Interviewer: An exposed isoleucine sits on the target strand that runs through this site. The target is nuclease SbcCD subunit C from Cyanophyceae, possibly just one domain of it, and the binder is a 69-residue minibinder.

Target sequence: MIFESLTLQNFGPYYGHHSLNLRPEGYRSIILIGGLNGGGKTTLVDALRLALYGHRAPIDRRRSLAYADFLAQCVNTHAAPKDSAAVELTFERVIYISGIEKLGQVRVRRTWQRGRKDTLTV

Starting binder: DLVRRLPDGSFDLAGIRVPAAFYDPAFGVFNLPDLDEARRIVATLARRGLARVLYESDRILIARIRADQ

The two are predicted to dock like this:
């Protein structure tokens, strides 16, 4: 799996639209996240896990919250009551067509409003 | 290689010792809660051509760190 981009809308501490280029440079790279670890902290890793796994995401901050309650907690506090939050992950994965290895691009987007389940678009 | 856990529980990040961090190898993400320390580390690695800032604010720094060949 090769990550290409992560887009956030009203997610955790990120108000508005943010798009990050995750595409590797050279042979090997990592993403370093430095920052405030205070209350209401929703991390970039949470966004990645949520995009990939949805209600099955292994997110430490979720603890015993129901999925819809966790999603509502992830909406940025400056977002209007009816504004949506979203996470979108674009990545490449190896697929096999007739035994031939090829790269396939996948886009996964989850969108939700407070008090509702997410909508998945692939 | 790029991230190594040291015996004392700290990390070696591209030759820099980082005592307070969390590393998620499944996503290739290195979390450093201290923003000032993260800025110093990224600045050092950027001078070596090993880091590029992807996003920066007064609360969060996101950077790509690459391995030296």
């Amino acid at each position: 799996m090769i990550f290409e981009s992560l887009t956030l809308q009203n997610f955790g501490p990120y108000y508005g639209h943010h798009s990050l280029n995750l595409r590797p440079e050279g042979y090997r790279s990592i993403i370093l996240i430095g920052g405030l670890n205070g209350g209401g902290k929703t991390t970039l890793v949470d966004a990645l896990r949520l995009a990939l796994y949805g209600h099955r995401a292994p997110i430490d901050r979720r603890r015993s919250l129901a999925y819809a309650d966790f999603l509502a907690q992830c909406v940025n506090t400056h977002a209007a009551p009816k504004d949506s939050a979203a996470v979108e992950l674009t990545f490449e994965r190896v697929i096999y067509i007739s035994g031939i290895e090829k790269l396939g691009q996948v886009r996964v987007r989850r969108t939700w409003q407070r008090g509702r389940k997410d909508t998945l678009t692939v | 290689d790029l991230v190594r856990r040291l015996p004392d529980g700290s990390f070696d990040l591209a030759g820099i010792r980082v005592p307070a961090a969390f590393y998620d190898p499944a996503f290739g993400v290195f979390n450093l809660p201290d923003l000032d320390e993260a800025r110093r580390i990224v600045a050092t690695l950027a001078r070596r051509g090993l880091a590029r800032v992807l996003y920066e604010s007064d609360r969060i720094l996101i950077a790509r760190i690459r391995a030296d060949q």

How does the binder meet that isoleucine, the target's Ile30?

Designer: Binder strands 4 and 6 flank the target strand and form backbone hydrogen bonds along it, while binder Phe30 and Ile65 rest against the isoleucine. All structures here come from models, and every effect on binding is a prediction drawn from them, not a measurement. Each mutant is compared with the parent, meaning the best design so far.

Interviewer: Is Phe30Pro+Ala63Tyr predicted to bind more tightly than the parent?

Designer: No, far less tightly, and no reliable bound arrangement emerges. In the parent, binder Phe30 pairs with the backbone of target Ile31 and Ile33, and binder Ala63 with target Leu32. Proline lacks an amide hydrogen and probably disrupts that pairing, though tyrosine's bulk may also contribute.

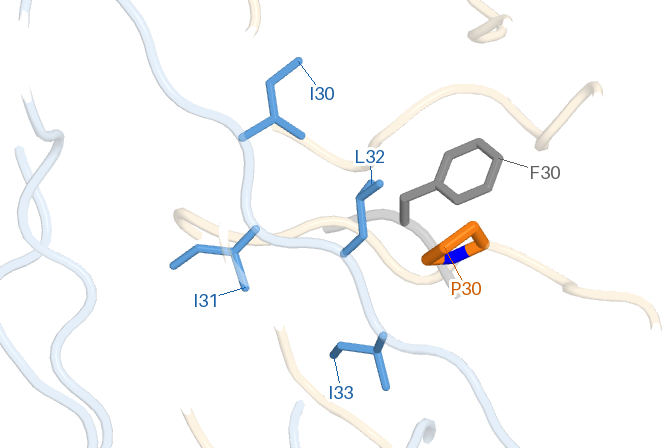
Phe30Pro beside target Ile30, Ile31, Leu32 and Ile33, with the old side chain gray, the new one orange and target residues blue. In every panel, a dashed line is a polar contact in that particular model; the text counts only contacts that most of the models share.

Interviewer: Is Phe30Ile+Ala67Val predicted to strengthen or weaken binding?

Designer: To strengthen it. Binder Ile30 keeps the backbone bonds and the contact with target Ile30, though not with target Leu32. On strand 6, Val67 retains alanine's backbone bond to target Arg28 and adds packing against target Arg28, Ser29 and Ile30. Binder Phe11 also reaches that isoleucine now. Beta-branched side chains suit strands, so either substitution could be helping. This mutant becomes the parent.

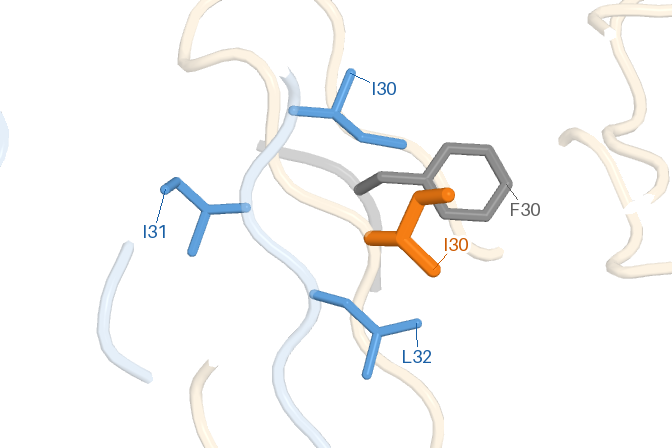
Phe30Ile with target Ile30, Ile31 and Leu32.

Interviewer: Does Leu61His outperform the parent in the predictions?

Designer: No, they perform alike. Leucine and histidine make the same backbone bond from strand 6 to target Gly34, so the side chain seems to matter little. The parent stays.

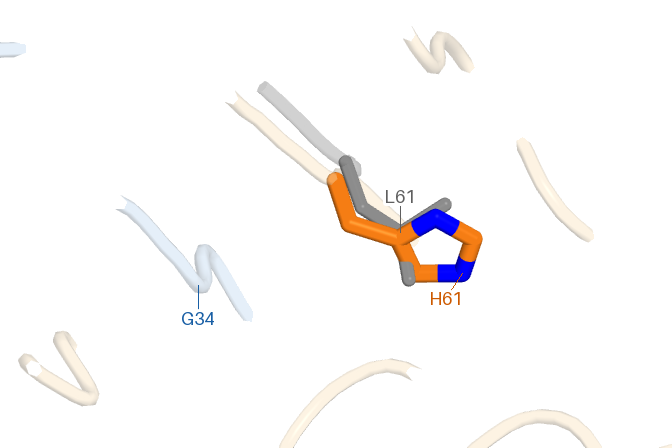
Leu61His next to target Gly34.

Interviewer: True or false: Phe11Glu is expected to favor binding.

Designer: False; it is expected to disfavor it. Binder Phe11, on strand 2, covers target Ile30, whereas glutamate finds no lasting contact. Binder Ile65 loses that isoleucine too. A charge is probably a poor replacement for a ring on this hydrophobic patch.

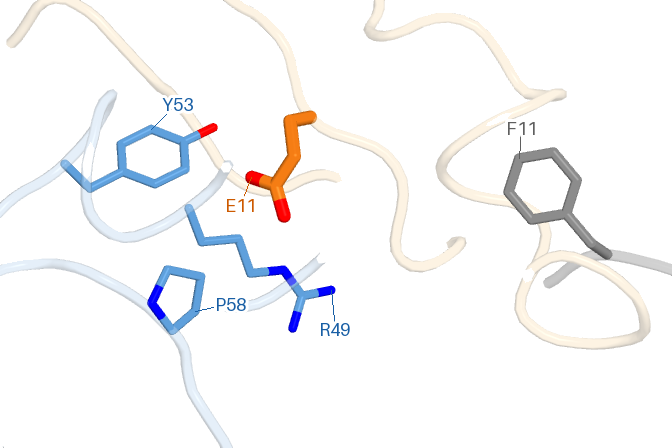
Phe11Glu with target Arg49, Tyr53 and Pro58, the old binder laid onto the new pose.

Interviewer: Claim: Arg5Gln+Arg64Gln is a better predicted binder than the parent. Agree or disagree?

Designer: Agree. On strand 6, Gln64 gives up arginine's salt bridge to target Glu25, but hydrogen-bonds to target Ser29 and the backbone of target Leu22 and Arg23. A shorter, neutral amide may fit this loop better. On strand 1, Gln5 grazes target Arg28, where arginine had no stable contact. I can't divide the credit, and both carry forward into the new parent.

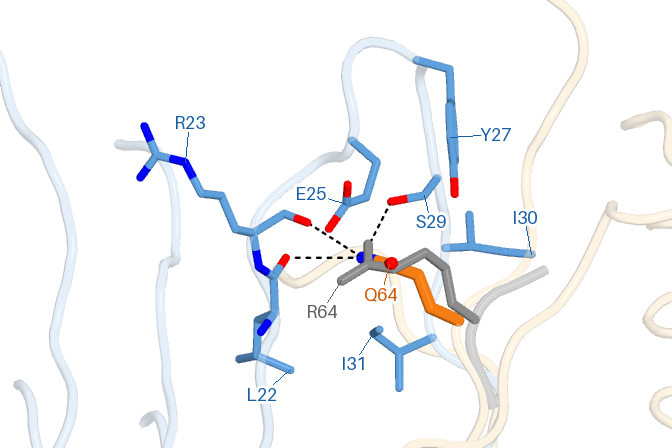
Arg64Gln among target Leu22, Arg23, Glu25, Tyr27, Ser29 and Ile31.

Interviewer: Is Ala63Tyr+Gln64Pro modelled to bind more tightly?

Designer: No, much less tightly. Binder position 63 loses its backbone bond to target Leu32, and Pro64 makes none of glutamine's hydrogen bonds. Both only skim the target strand. Tyr63 has now appeared only alongside a proline, so its own effect is unknown.

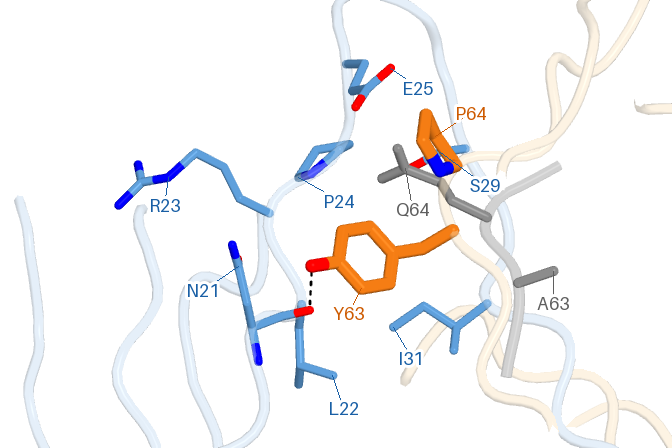
Ala63Tyr+Gln64Pro near target Leu22, Arg23, Ser29 and Ile31, the old binder laid onto the new pose.

Interviewer: Would Ile60Glu+Val67Pro strengthen or weaken predicted binding?

Designer: Weaken it greatly. Binder Ile60 lies against target Pro13 and Tyr14; glutamate trades that packing for hydrogen bonds to target Tyr14 and the Thr43 backbone. Pro67 loses both the backbone bond to target Arg28 and the contact with target Ile30. Both ends of strand 6 change, and the new polar bonds apparently don't compensate.

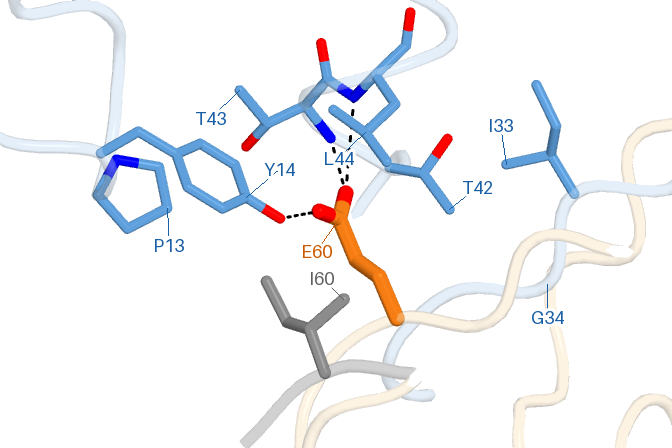
Ile60Glu with target Pro13, Tyr14, Thr43 and Leu44.

Interviewer: Is Asn31Gly+Gln64Asp expected to outperform the parent?

Designer: No, to underperform. Asp64 loses glutamine's hydrogen bonds, plausibly because it is shorter and its side chain cannot donate to backbone carbonyls. Binder Asn31 has only marginal contact with the target, but glycine there could loosen strand 4.

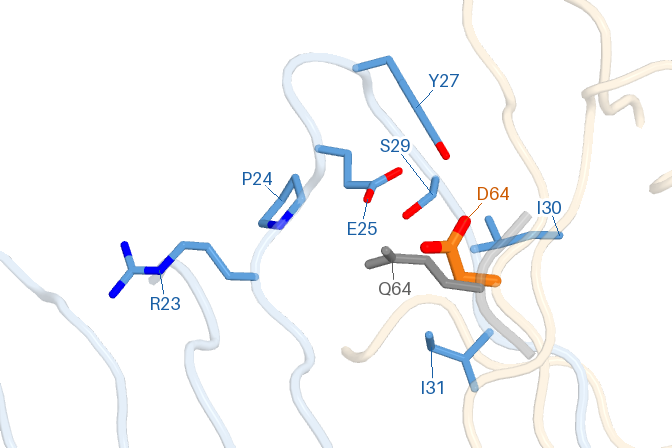
Gln64Asp near target Arg23, Glu25, Tyr27, Ser29 and Ile31.

Interviewer: True or false: the predictions favor Phe11Leu+Tyr55Phe over the parent.

Designer: False; they disfavor it. Leu11 hardly reaches target Ile30. On strand 5, Tyr55 lies against target Tyr14 and His18, while phenylalanine, lacking the hydroxyl, sits against target Leu20 and Leu44. Binder Asp24 also loses its salt bridge to target Arg49. These conservative substitutions seem to shift the whole fit.

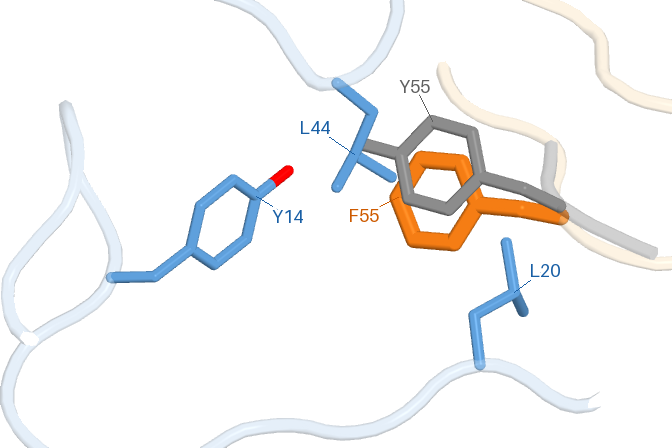
Tyr55Phe with target Tyr14, Leu20 and Leu44, the old binder laid onto the new pose.

Interviewer: Claim: Arg66Met+Gln69Tyr is a better modelled binder. Agree?

Designer: Disagree; it is modelled as far worse. On strand 6, Arg66 rests on target Tyr27, and methionine moves to target Glu25. Tyr69, at the binder's tip, takes up the Tyr27 contact, where glutamine only brushed target Arg28. Some packing on target Leu32 disappears, but the contacts don't explain so large a drop.

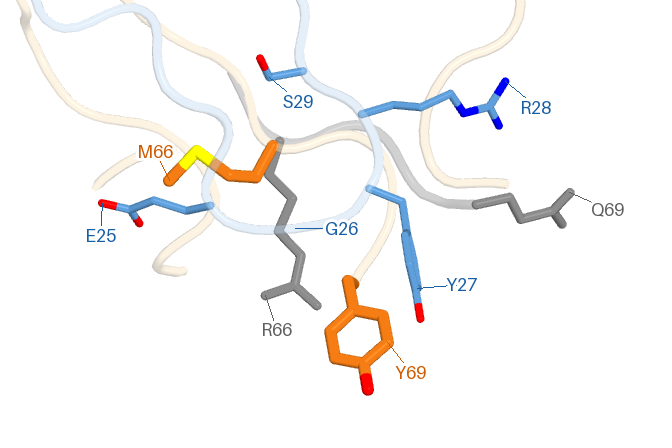
Arg66Met+Gln69Tyr beside target Glu25, Tyr27 and Arg28.

Interviewer: Is Tyr23Met+Val42Tyr predicted to bind more tightly?

Designer: No, less tightly. Tyr23, in a binder loop, lightly touches target Arg28 and Ile30, and methionine holds neither. Position 42, in the binder's helix, only grazes target Leu32 either way. Binder Phe11 comes off target Ile30, so the cost may be indirect.

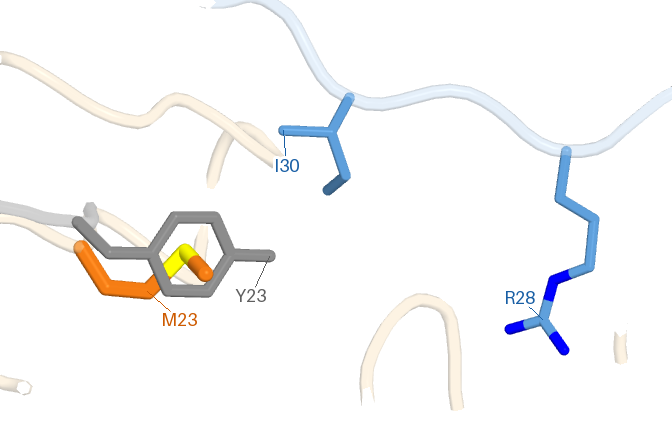
Tyr23Met near target Arg28 and Ile30.

Interviewer: Does Ile30Glu+Tyr55Glu strengthen or weaken computed binding?

Designer: It weakens it. Binder Glu30 loses isoleucine's packing and strand pairing, ending up near the like charge of target Asp60. Glu55 leaves target Tyr14 and His18 for Leu20. Both put a carboxylate where a largely nonpolar side chain sat, which probably displaces the binder.

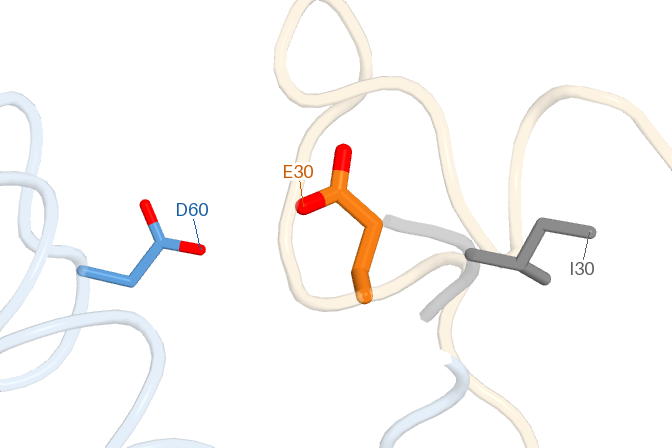
Ile30Glu near target Asp60, the old binder laid onto the new pose.

Interviewer: Is Arg52Phe+Leu54Glu predicted to outperform the parent?

Designer: No, it falls far short, and the model finds no dependable placement. On strand 5, Arg52 forms a salt bridge with target Glu25 and a hydrogen bond to the target Asn21 backbone; phenylalanine can make neither. Glu54 would put charge where leucine grazes target Leu20, Leu22 and Ile31. Either could be responsible.

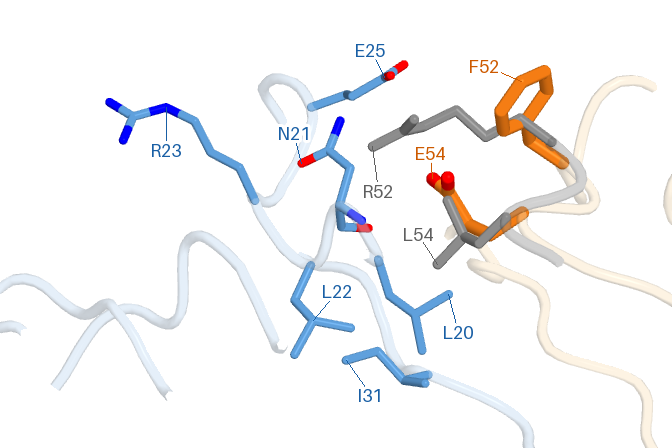
Arg52Phe+Leu54Glu with target Leu20, Asn21, Leu22, Glu25 and Ile31.

Interviewer: True or false: Arg66Leu would favor predicted binding.

Designer: False; it would disfavor it. Leucine gives up arginine's contact with target Tyr27 and merely skims target Glu25, Arg28 and Ser29. Binder Arg52 also loses its bond to the target Asn21 backbone, so leucine may unsettle the fit along this loop.

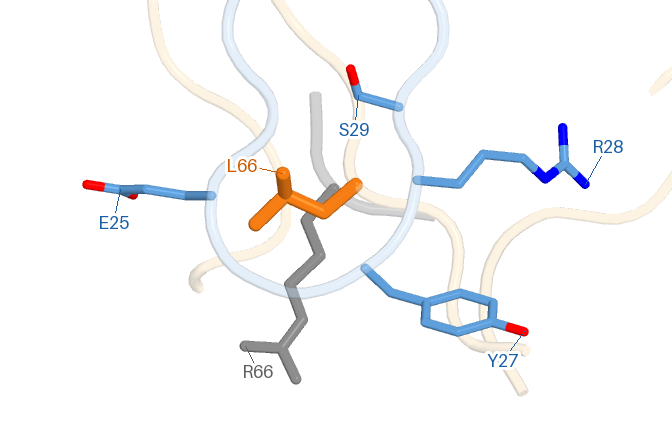
Arg66Leu beside target Glu25, Tyr27, Arg28 and Ser29.

Interviewer: Claim: Arg66Val is expected to bind better than the parent. Agree?

Designer: Disagree; it's about equal, and the parent stays. Valine also leaves target Tyr27, settling against target Glu25, while binder Gln5 and Tyr23 gain hydrogen bonds to target Arg28. So neither arginine's charge nor its Tyr27 contact looks essential. Valine's preference for strands may explain why it fares better than leucine.

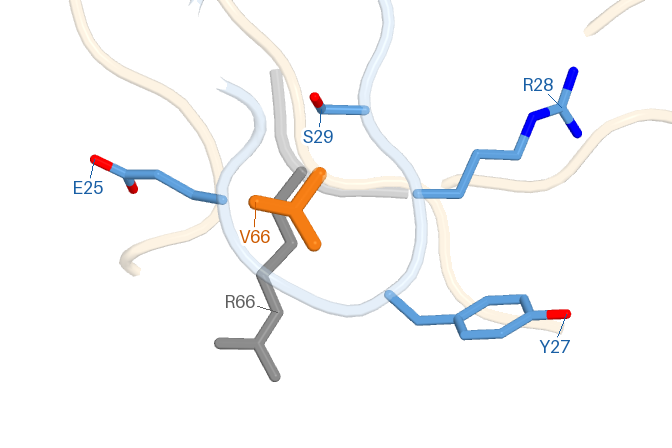
Arg66Val beside target Glu25, Tyr27, Arg28 and Ser29.

Interviewer: Is Asp24Leu+Asn31Glu computed to bind more tightly?

Designer: No, less tightly. In the binder loop, Leu24 exchanges the salt bridge with target Arg49 for contact with target Val45, and neighboring binder Phe27 loses its hold on both. Glu31, like asparagine, makes only glancing contacts. The loop's altered grip on the target helix is the likelier cause, though that is untested alone.

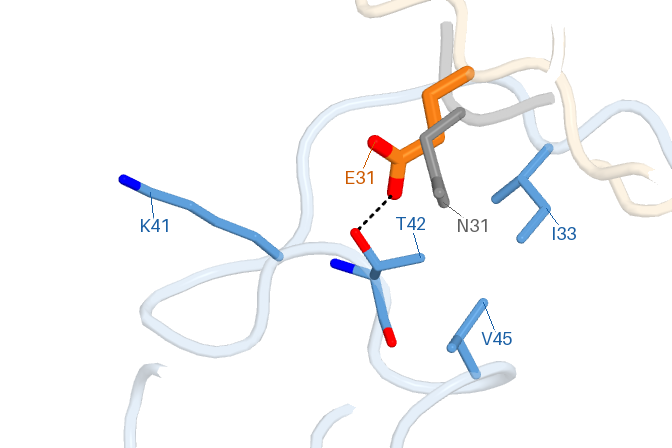
Asn31Glu near target Ile33, Lys41, Thr42 and Val45.

Interviewer: Is Ile62Tyr predicted to strengthen or weaken binding?

Designer: To weaken it greatly. On strand 6, isoleucine contacts target Tyr14. Tyrosine adds a hydrogen bond to it and reaches target Leu20, Ile33 and Leu44. However, binder Ile60 loses target Tyr14, and binder Tyr55 loses target His18. I infer that the larger ring crowds out its neighbors, so extra contacts at one position can mislead.

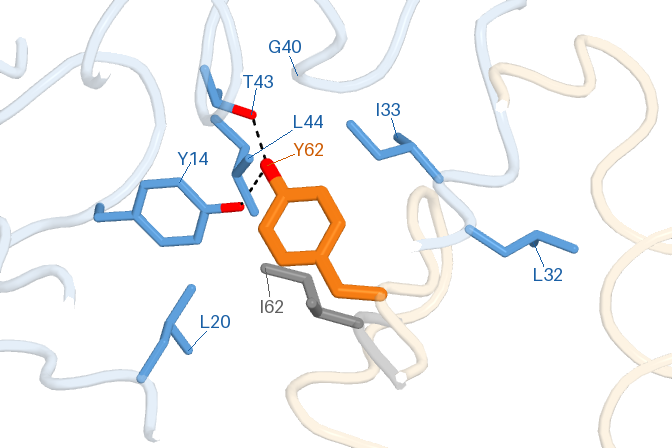
Ile62Tyr among target Tyr14, Leu20, Ile33 and Leu44.

Interviewer: Does Phe11His+Arg52Pro outperform the parent in the models?

Designer: No, it underperforms. His11 still touches target Ile30, but Pro52 loses the links to target Glu25 and Asn21, and binder Gln64 loses its bonds to target Arg23 and Ser29. That points toward the proline, though the more polar histidine may cost something too.

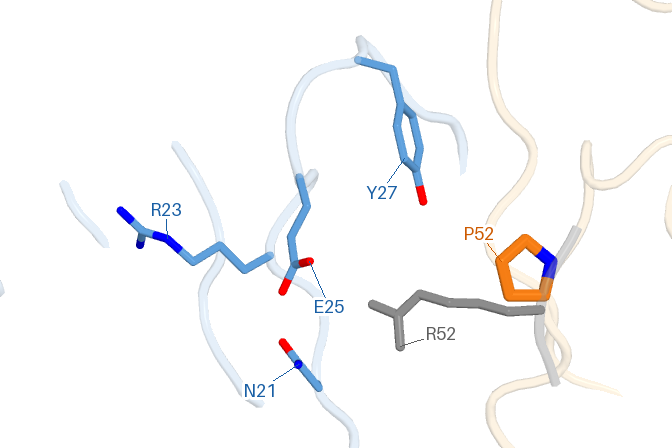
Arg52Pro with target Asn21, Arg23, Glu25 and Tyr27.

Interviewer: True or false: Gly28Asp is expected to favor binding.

Designer: True. On strand 4, glycine offers only a backbone bond to target Ile31. Aspartate keeps it, packs against target Ile30 and forms a salt bridge with target Arg28. Binder Gln5 and Tyr23 also hydrogen-bond to that arginine. This substitution comes alone, so it earns the credit, probably by adding a complementary charge without breaking the pairing. It carries forward.

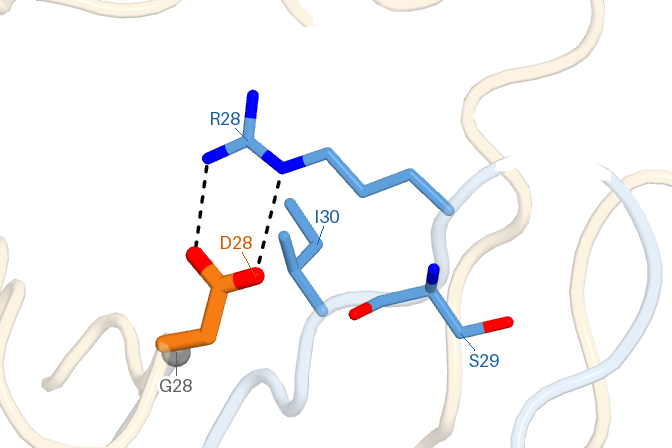
Gly28Asp beside target Arg28, Ser29 and Ile30.

Interviewer: Which design comes out best overall?

Designer: That one, carrying Arg5Gln+Gly28Asp+Phe30Ile+Arg64Gln+Ala67Val. It is predicted to bind far better than the starting binder, with a confidently modelled interface.

Final binder: DLVRQLPDGSFDLAGIRVPAAFYDPAFDVINLPDLDEARRIVATLARRGLARVLYESDRILIAQIRVDQ

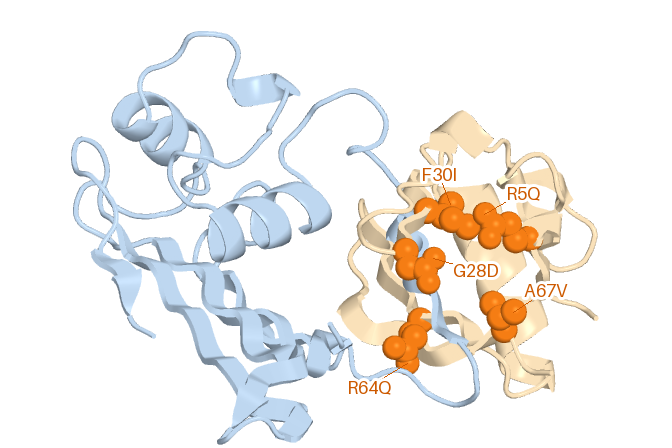
The whole final complex, with the target pale blue, the binder pale orange and side chains that differ from the start as orange spheres.

Interviewer: What does this target want from a binder?

Designer: The predictions favor intact backbone pairing on both sides of the target strand, through binder positions 28, 30 and 32, and 61, 63, 65 and 67. They favor hydrophobic cover for target Ile30, from binder Phe11, Ile30, Ile65 and Val67. Near target Tyr14 they favor isoleucines at binder positions 60 and 62, with Tyr55 alongside, while binder Phe27 lies against the target helix.

Around those patches they favor matched polar partners: binder Asp28 for target Arg28, binder Asp24 for target Arg49, binder Arg52 for target Glu25, and binder Gln64 for the target loop's backbone. Binder position 61 tolerates histidine, and 66 tolerates valine.

They disfavor proline in the binder's contacting strands, glutamate in place of its hydrophobic contacts, and tyrosine at position 62. Much of that evidence comes from paired substitutions, so the clearest single lessons are to keep Phe11, keep position 62 compact, and give target Arg28 an acidic partner.